# Tuning a Minibinder Against NusA

Target, the probable transcription termination protein NusA from Candidatus Marsarchaeota (possibly a single domain): MRYIGLFESLTGASVKDCVQHGESLLFVVNPGNAGKAIGKRGSNIERVSKVLQKKVEVVEWADTLEDFVKSIFAPARILSVNLITNTDGSKRLIVVPHEEDQGLAIGKNGRNIQKARLLLKRYYDIEHVEIKSAKTLT

Starting binder, 88 residues long: MSKEEKAKKLFEKYLDVAEDNDRLKYLLYKLAQHDSSESSRKAFKRLFKEQLSKENPELSKAIVEFFKDPEGFKAFIKAAKKEFLGEN

The two are predicted to dock like this:
């Protein structure tokens, strides 16, 4: 089944990718397409969910690692994004949200950090994503 | 008026303002995907104030004031989840 084509047909939004996250389908839309994906009063995203008979989520793509990380973790304020490449070539990302936004960045039951790990592994081959406190780094 | 009735009224007014504003639409969608935690309430109170005030300063003040009460915020999120996610 071609989820991307159906999503684009139903919403008019340009889609970069579709990724399964648990029981949900996560649509990564190209920059500027979130409004089309959602539709008036959420009509488009609701219609896609009904037609596909799946829960649907939307994340807006961004052309740089830092901006994409900020998009994934929105509305949590992200103070810094640091990519570390280990000696064996593996990549680790350290994300530092504002102190008040730590829980928001992680999300209920870790849902938001799990989404970030899925997407950043897929597009940037990042093995580990860590949330660190600004207090710990100072 | 109950918290749920007031939340629904404010939500409907927001939808009218956001009809032609993709940024405000996306903000409401992000809110619908979050919980009613204290962290979420503080973050969305800040974001609604920042993003709505230029478009509709009176509605921005009303929503920000309504979000000061955790039960008001919870009722607003419930309305957004029902509309955008089909939740109860």

One side of the target site is a loop running from G39 to G42, which carries the basic residues K40 and R41. It is flanked by helical residues, including I38 and I45, and a nearby strand presents E57, V58 and E60. The other side centers on the loop residue P75, with R77, D101 and L104 close by.

The starting binder meets the basic loop with helices 1 and 5, lays helix 2 across target I38 and V58, and covers target P75 with helix 3. Each variant makes one substitution in the current lead, the best design so far. All structures and binding effects described here are computed predictions, not measurements.

## 1. S39->E

The substitution S39->E, in helix 3, leaves the design about as likely to bind, by the model. The serine only grazes target E100 and L104, whereas the glutamate rests against target G103 and hydrogen-bonds to its backbone. Binder H34 loses contact with target L104, which may offset the gain. The starting design remains the current lead.

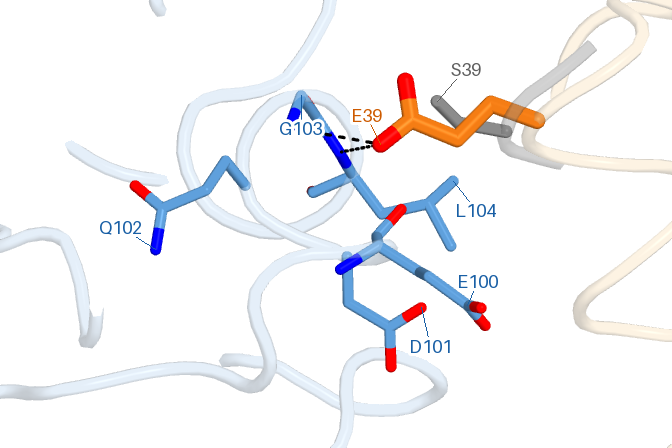
S39->E near target E100, G103 and L104, with the old side chain in gray, the new one in orange and target residues in blue. These views use one predicted model apiece and draw its polar contacts as dashes; some don't hold up in repeat predictions, and the text doesn't count them.

## 2. D35->Y

With D35->Y, in the loop after helix 2, the predicted likelihood of binding hardly moves. The aspartate scarcely reaches target K108, while the tyrosine lies against it. An aromatic ring can suit the hydrocarbon stem of a lysine, but this contact apparently adds little, and D35 stays.

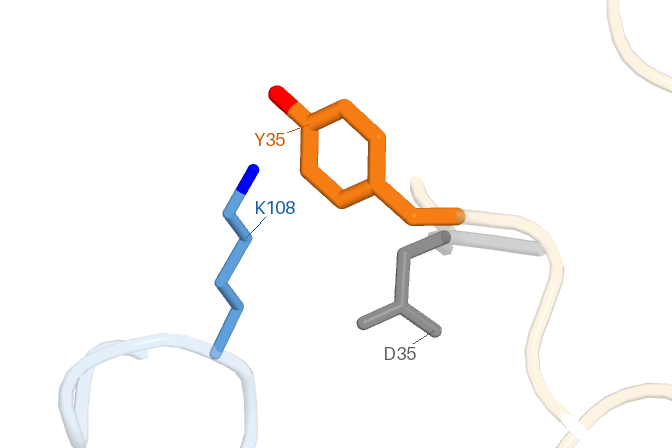
D35->Y beside target K108.

## 3. Y26->F

The model finds Y26->F, in helix 2, about as likely to bind as the current lead. The tyrosine contacts target A34 and I38, and the phenylalanine keeps only A34. Neither the hydroxyl nor this residue's contact with I38 seems essential at this stage. With nothing gained, the binder keeps Y26.

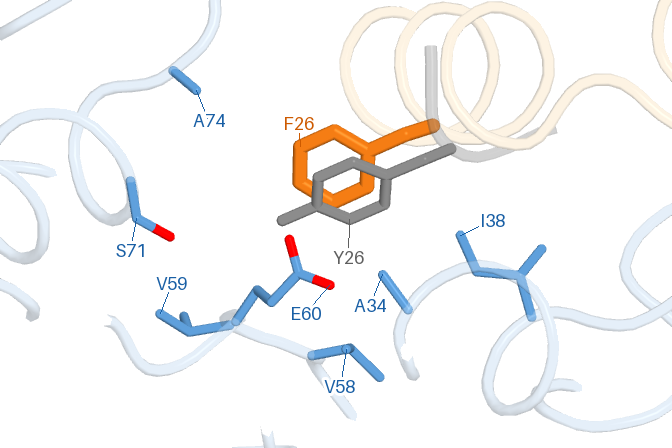
Y26->F among target A34, I38, V58 and E60.

## 4. Q33->H

Further along helix 2, Q33->H makes binding neither more nor less likely in the model. Both side chains merely brush target E57. Elsewhere, binder A43 gains contact with target P75, and binder K30 is no longer near the like charge of target K115, but binder Y29 and H34 lose target I45 and L104, respectively. These shifts may cancel, and the substitution is dropped.

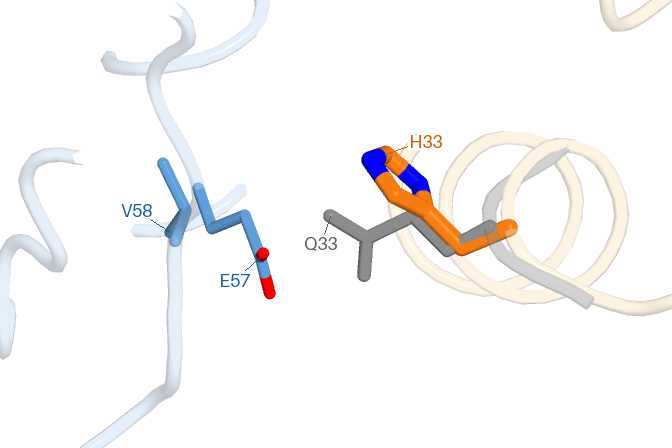
Q33->H next to target E57 and V58.

## 5. E83->Q

The variant E83->Q, in helix 5, is more likely to bind, by the model. The glutamate lies against target R41 and forms a salt bridge with it. The glutamine instead hydrogen-bonds to the backbone of R41.

An amide can donate a hydrogen bond, which a carboxylate cannot. Since the starting binder also offers R41 an acidic partner in E12, a backbone bond may be worth more here than another charge pair. This variant becomes the current lead.

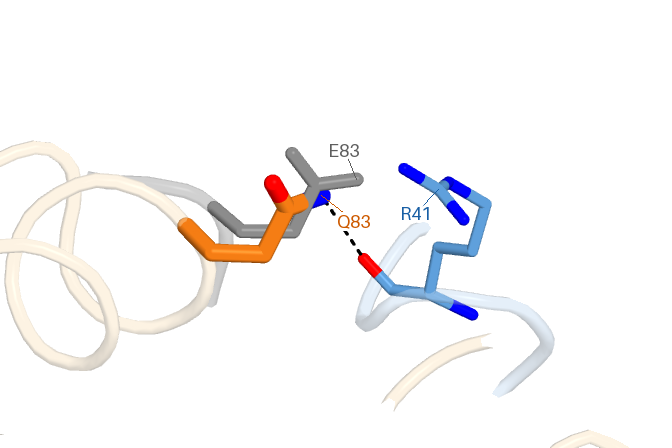
E83->Q beside target R41.

## 6. K25->R

In helix 2, K25->R raises the predicted likelihood of binding. The lysine lies along target I38 and G39. The arginine keeps those contacts, extends to target K40, and hydrogen-bonds to the backbone of target G35 and G39. In addition, binder D20 gains a salt bridge with target K40, and binder F84 settles against target R41.

The charge is unchanged, so the benefit probably comes from the broad guanidinium group, which can reach several backbone carbonyls at once. R25 joins Q83 in the current lead.

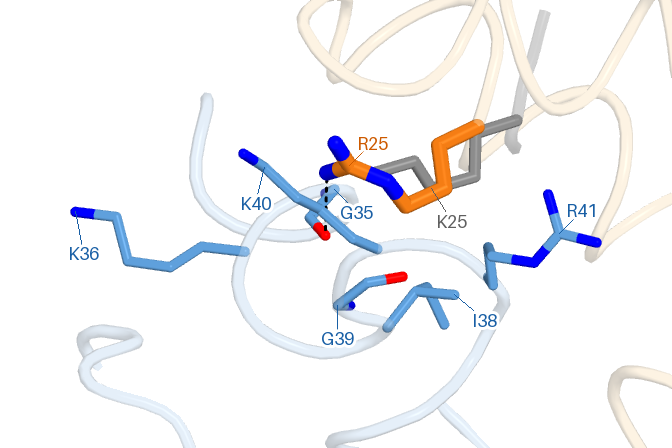
K25->R along target G35, I38, G39 and K40.

## 7. D16->T

After D16->T, in helix 1, the design is about as likely to bind as before, by the model. In the current lead the aspartate forms a salt bridge with target R41, which the threonine hardly reaches. Binder E19 picks up a salt bridge with R41, suggesting that neighboring acids can stand in for one another. D16 is retained.

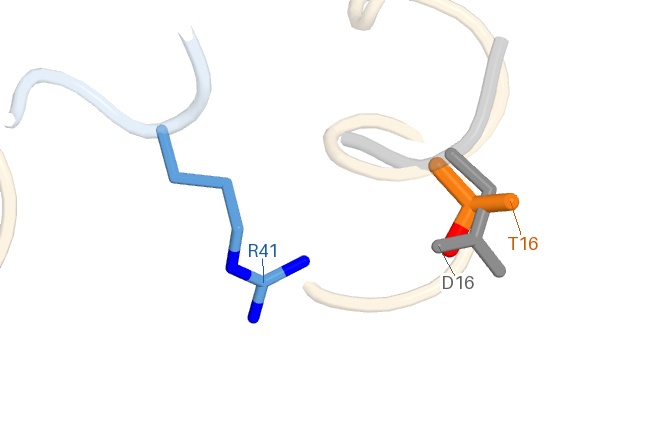
D16->T near target R41.

## 8. A43->L

The helix 3 substitution A43->L makes the design less likely to bind, according to the model. The alanine only skims target P75 and L104, while the leucine presses against both. Binder S39 also gains contact with L104, but binder Y26 loses target E60 and binder F84 loses target R41. The extra bulk may shift the binder enough to disturb the far side of the interface. The variant is set aside.

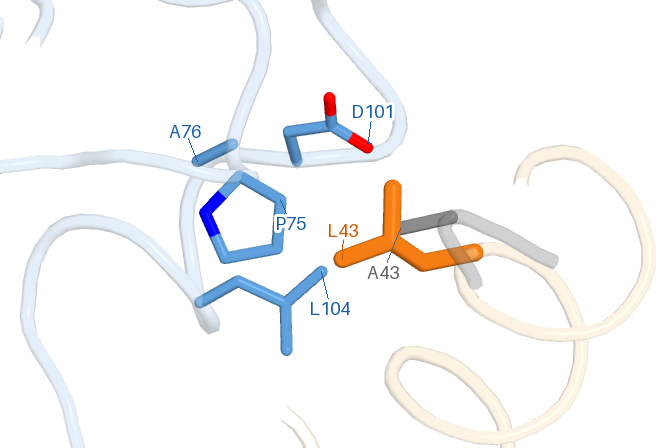
A43->L with target P75, D101 and L104.

## 9. A43->V

At the same position, A43->V lowers the modelled likelihood of binding. Valine also makes fuller contact with target P75 and L104, this time with no losses elsewhere, so the contacts alone do not explain the result. Taken together, the two variants suggest that this spot suits a small side chain, perhaps because helix 3 must sit close to the target. The binder keeps A43.

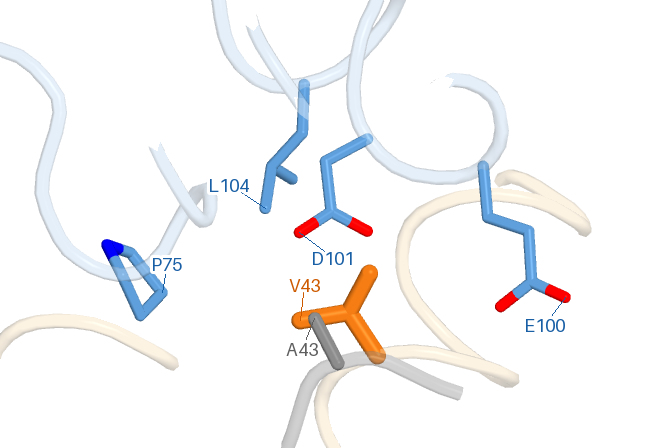
A43->V with target P75, E100, D101 and L104.

## 10. L15->S

By the model, L15->S in helix 1 leaves the chance of binding essentially unchanged. Serine, like leucine, contacts target R41. Binder Q83 loses its hydrogen bond to the R41 backbone and binder F84 loses contact with that residue, while binder E19 gains a salt bridge to it, which may compensate. A smaller side chain is tolerated but brings no advantage, so L15 stays.

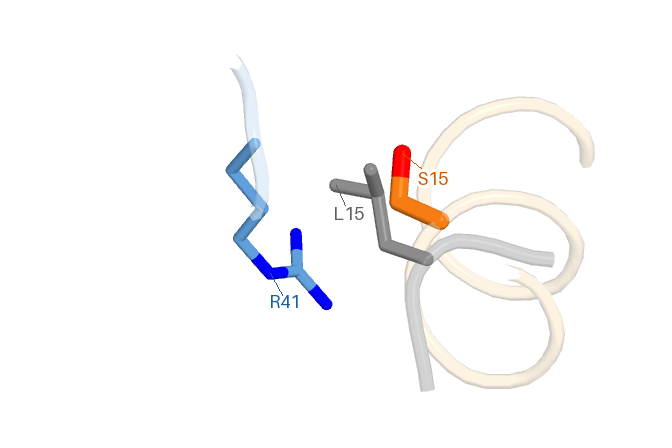
L15->S beside target R41.

## 11. R25->E

Reversing a charge in helix 2 with R25->E gives a variant that is less likely to bind, by the model. The glutamate still contacts target K40 and finds a hydrogen bond to the backbone of target R41. However, it gives up the arginine's bonds to target G35 and G39 and its fit against I38 and G39. Binder Y26 also loses target E60.

An acid might seem a natural match for a basic loop, but this position appears to call for a long hydrogen-bond donor. R25 remains.

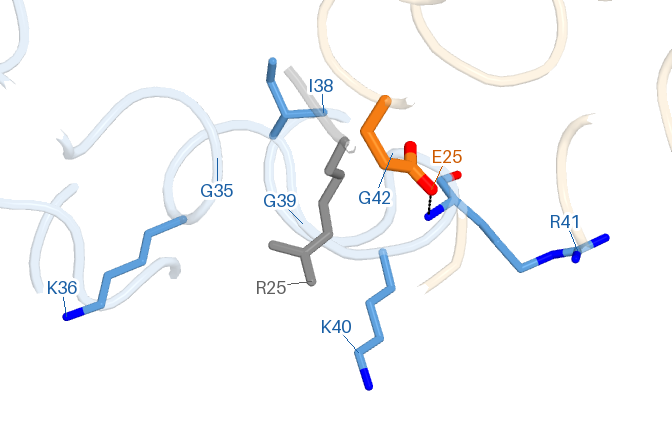
R25->E among target G35, I38, G39, K40 and R41.

## 12. Q83->A

Shortening the helix 5 side chain with Q83->A makes binding less likely in the model. The glutamine lies against target R41 and bonds to its backbone, whereas the alanine has no lasting contact with the target. Binder R25 also loses target I38 and its bond to target G39.

A new salt bridge from binder E19 to target K40 and a hydrogen bond from binder K30 to the backbone of target S71 apparently fail to compensate. The current lead keeps Q83.

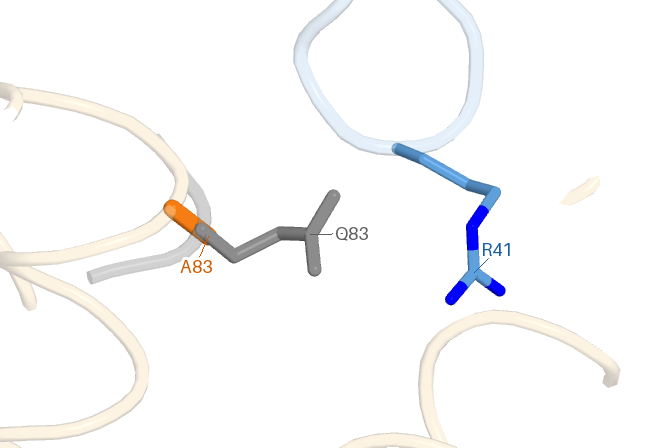
Q83->A near target R41.

## 13. R46->F

The model rates R46->F, in helix 3, as less likely to bind. The arginine forms a salt bridge with target D101 and lies against target R77 despite their shared charge. The phenylalanine makes no consistent contact with the target. Relieving a possible repulsion therefore seems not to repay the lost interactions, and R46 is kept.

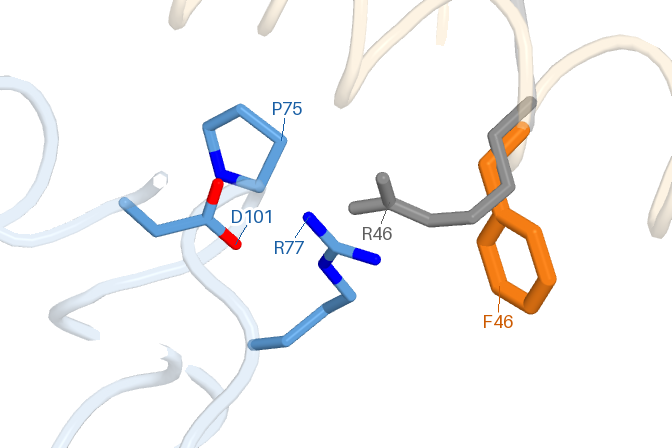
R46->F with target P75, R77 and D101.

## 14. E19->D

With E19->D, in helix 1, the design becomes more likely to bind, by the model. In the current lead the glutamate simply rests on target K40. The aspartate contacts both K40 and R41 and forms a salt bridge with R41. Binder R23 gains a salt bridge with target E60, while binder D20 loses its bridge to target K40 and binder R25 its bond to target G39.

The shorter, less flexible acid may hold its charge in a better place for R41, though the new pairing at E60 could also contribute. D19 is carried forward with R25 and Q83.

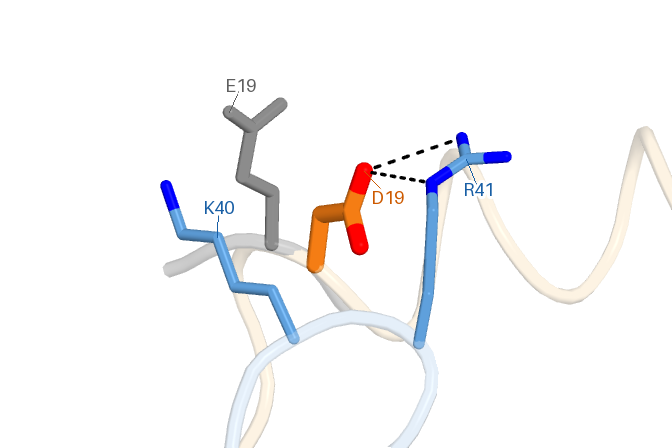
E19->D beside target K40 and R41.

## 15. L15->Y

The variant L15->Y, in helix 1, is far less likely to bind, by the model. Tyrosine contacts target R41 as leucine does, but binder D19 and Q83 no longer fit closely against that arginine, and the salt bridge from binder R23 to target E60 disappears. Since serine was tolerated here in an earlier lead, crowding by the ring is a more plausible cause than the loss of leucine itself. The current lead is unchanged.

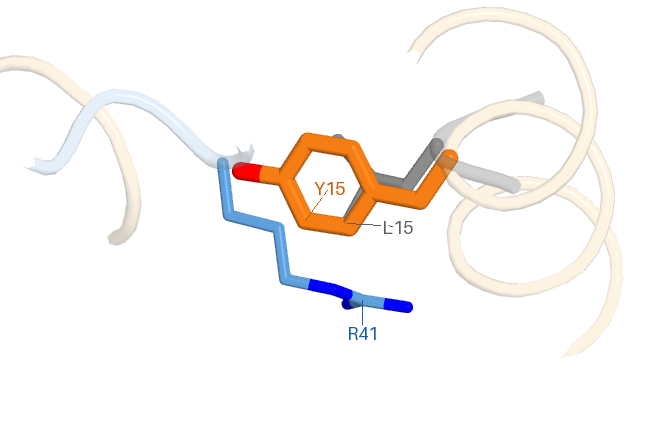
L15->Y next to target R41.

## 16. Q33->R

In helix 2, Q33->R makes the design more likely to bind, according to the model. In the current lead, Q33 has a backbone hydrogen bond with target R111. The arginine instead lies along target E57 and forms a salt bridge with it, although this places it near the positive charge of R111. Binder R46 gains a hydrogen bond to the backbone of target P75, and binder K30 loses its contacts with target A74.

Histidine at this position only brushed E57, so arginine's reach and full charge probably make the difference. R33 enters the current lead.

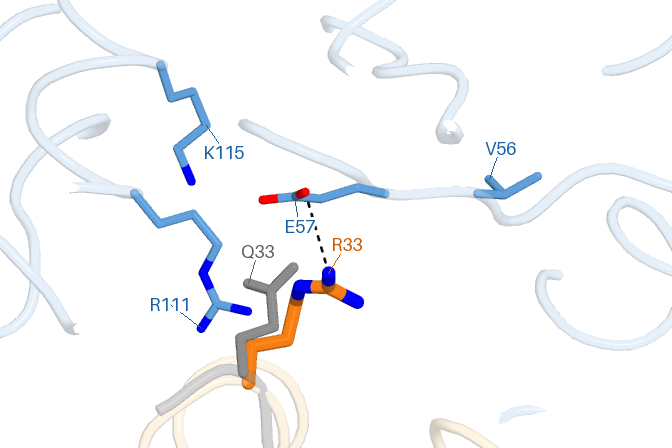
Q33->R among target V56, E57, R111 and K115.

## 17. Q83->A

Applied to a lead that now carries D19 and R33, Q83->A lowers the predicted likelihood of binding. The alanine only grazes target R41, giving up the glutamine's close fit and backbone hydrogen bond. No other contacts change this time, which strengthens the inference that the glutamine's own interactions matter. Q83 stays.

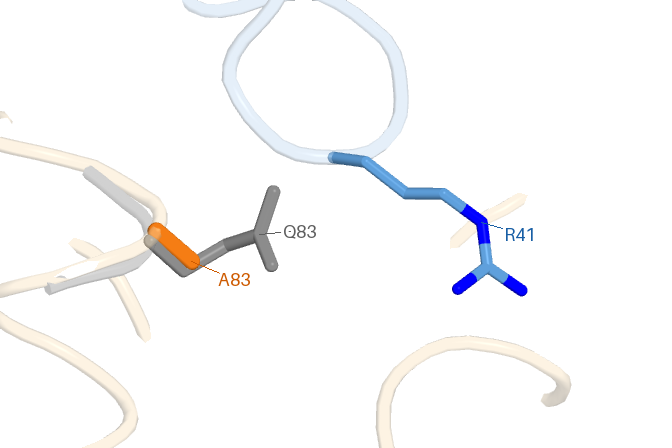
Q83->A beside target R41.

## 18. S39->E

In the current lead, S39->E leaves the design about equally likely to bind, by the model. The serine's faint contacts with target E100 and L104 give way to closer ones with G103 and L104, including a hydrogen bond to the L104 backbone. As in variant 1, added contact brings no clear benefit, perhaps because restraining a flexible, well-hydrated side chain has its own cost. The substitution is not adopted.

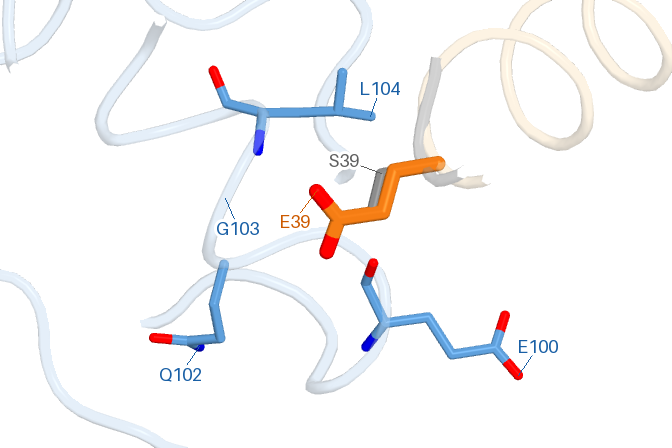
S39->E near target E100, Q102, G103 and L104.

## 19. L15->F

The helix 1 substitution L15->F makes binding far less likely in the model. The phenylalanine keeps leucine's contact with target R41, but binder D19 loses its salt bridge to that residue and binder F84 no longer rests against it. Tyrosine fared similarly, which points to the bulky ring as the problem, with or without a hydroxyl. The binder keeps L15.

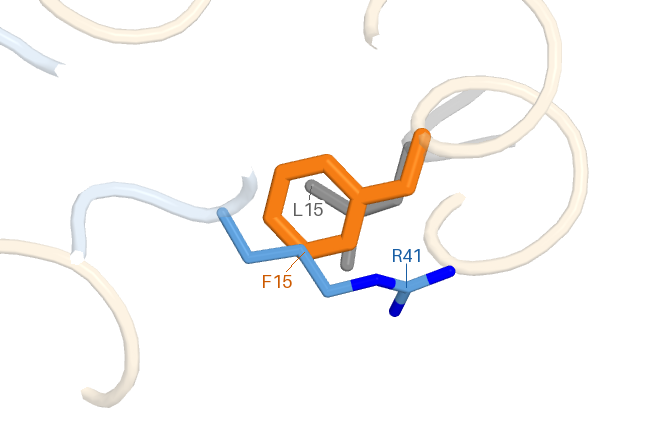
L15->F next to target R41.

## The final design

The best design overall carries E19->D, K25->R, Q33->R and E83->Q. By the model, it is far more likely to bind than the starting design, and its interface is predicted with confidence.

Final sequence: MSKEEKAKKLFEKYLDVADDNDRLRYLLYKLARHDSSESSRKAFKRLFKEQLSKENPELSKAIVEFFKDPEGFKAFIKAAKKQFLGEN

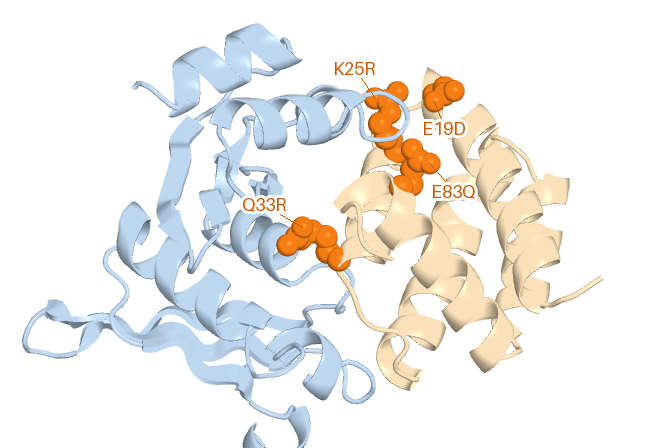
The final complex, with the target in pale blue, the binder in pale orange and the side chains that differ from the start as orange spheres.

## What this target wants from a binder

The predictions favor a binder that surrounds target R41 without crowding it. Binder E12, D16 and D19 supply negative charge, with aspartate preferred to glutamate at 19, while L15 and F84 provide nonpolar contact. The target backbone in this region also appears to reward hydrogen-bond donors: glutamine is favored over glutamate or alanine at binder position 83, and arginine over lysine or glutamate at 25.

Along the target strand, the favored design pairs binder R33 with target E57 and binder R23 with target E60. The rings of binder Y26 and Y29 cover target I38, and both residues hydrogen-bond to the strand's backbone. Around target P75, binder H34, A43, F44 and L47 form a largely nonpolar patch, and binder R46 reaches target D101.

The predictions argue against aromatic rings at binder positions 15 and 46, larger aliphatic residues at 43, an acid at 25 and alanine at 83. Extra contact at 35 or 39 makes little difference. What they favor is a polar side chain whose length, charge and hydrogen-bonding groups match a specific partner on the target.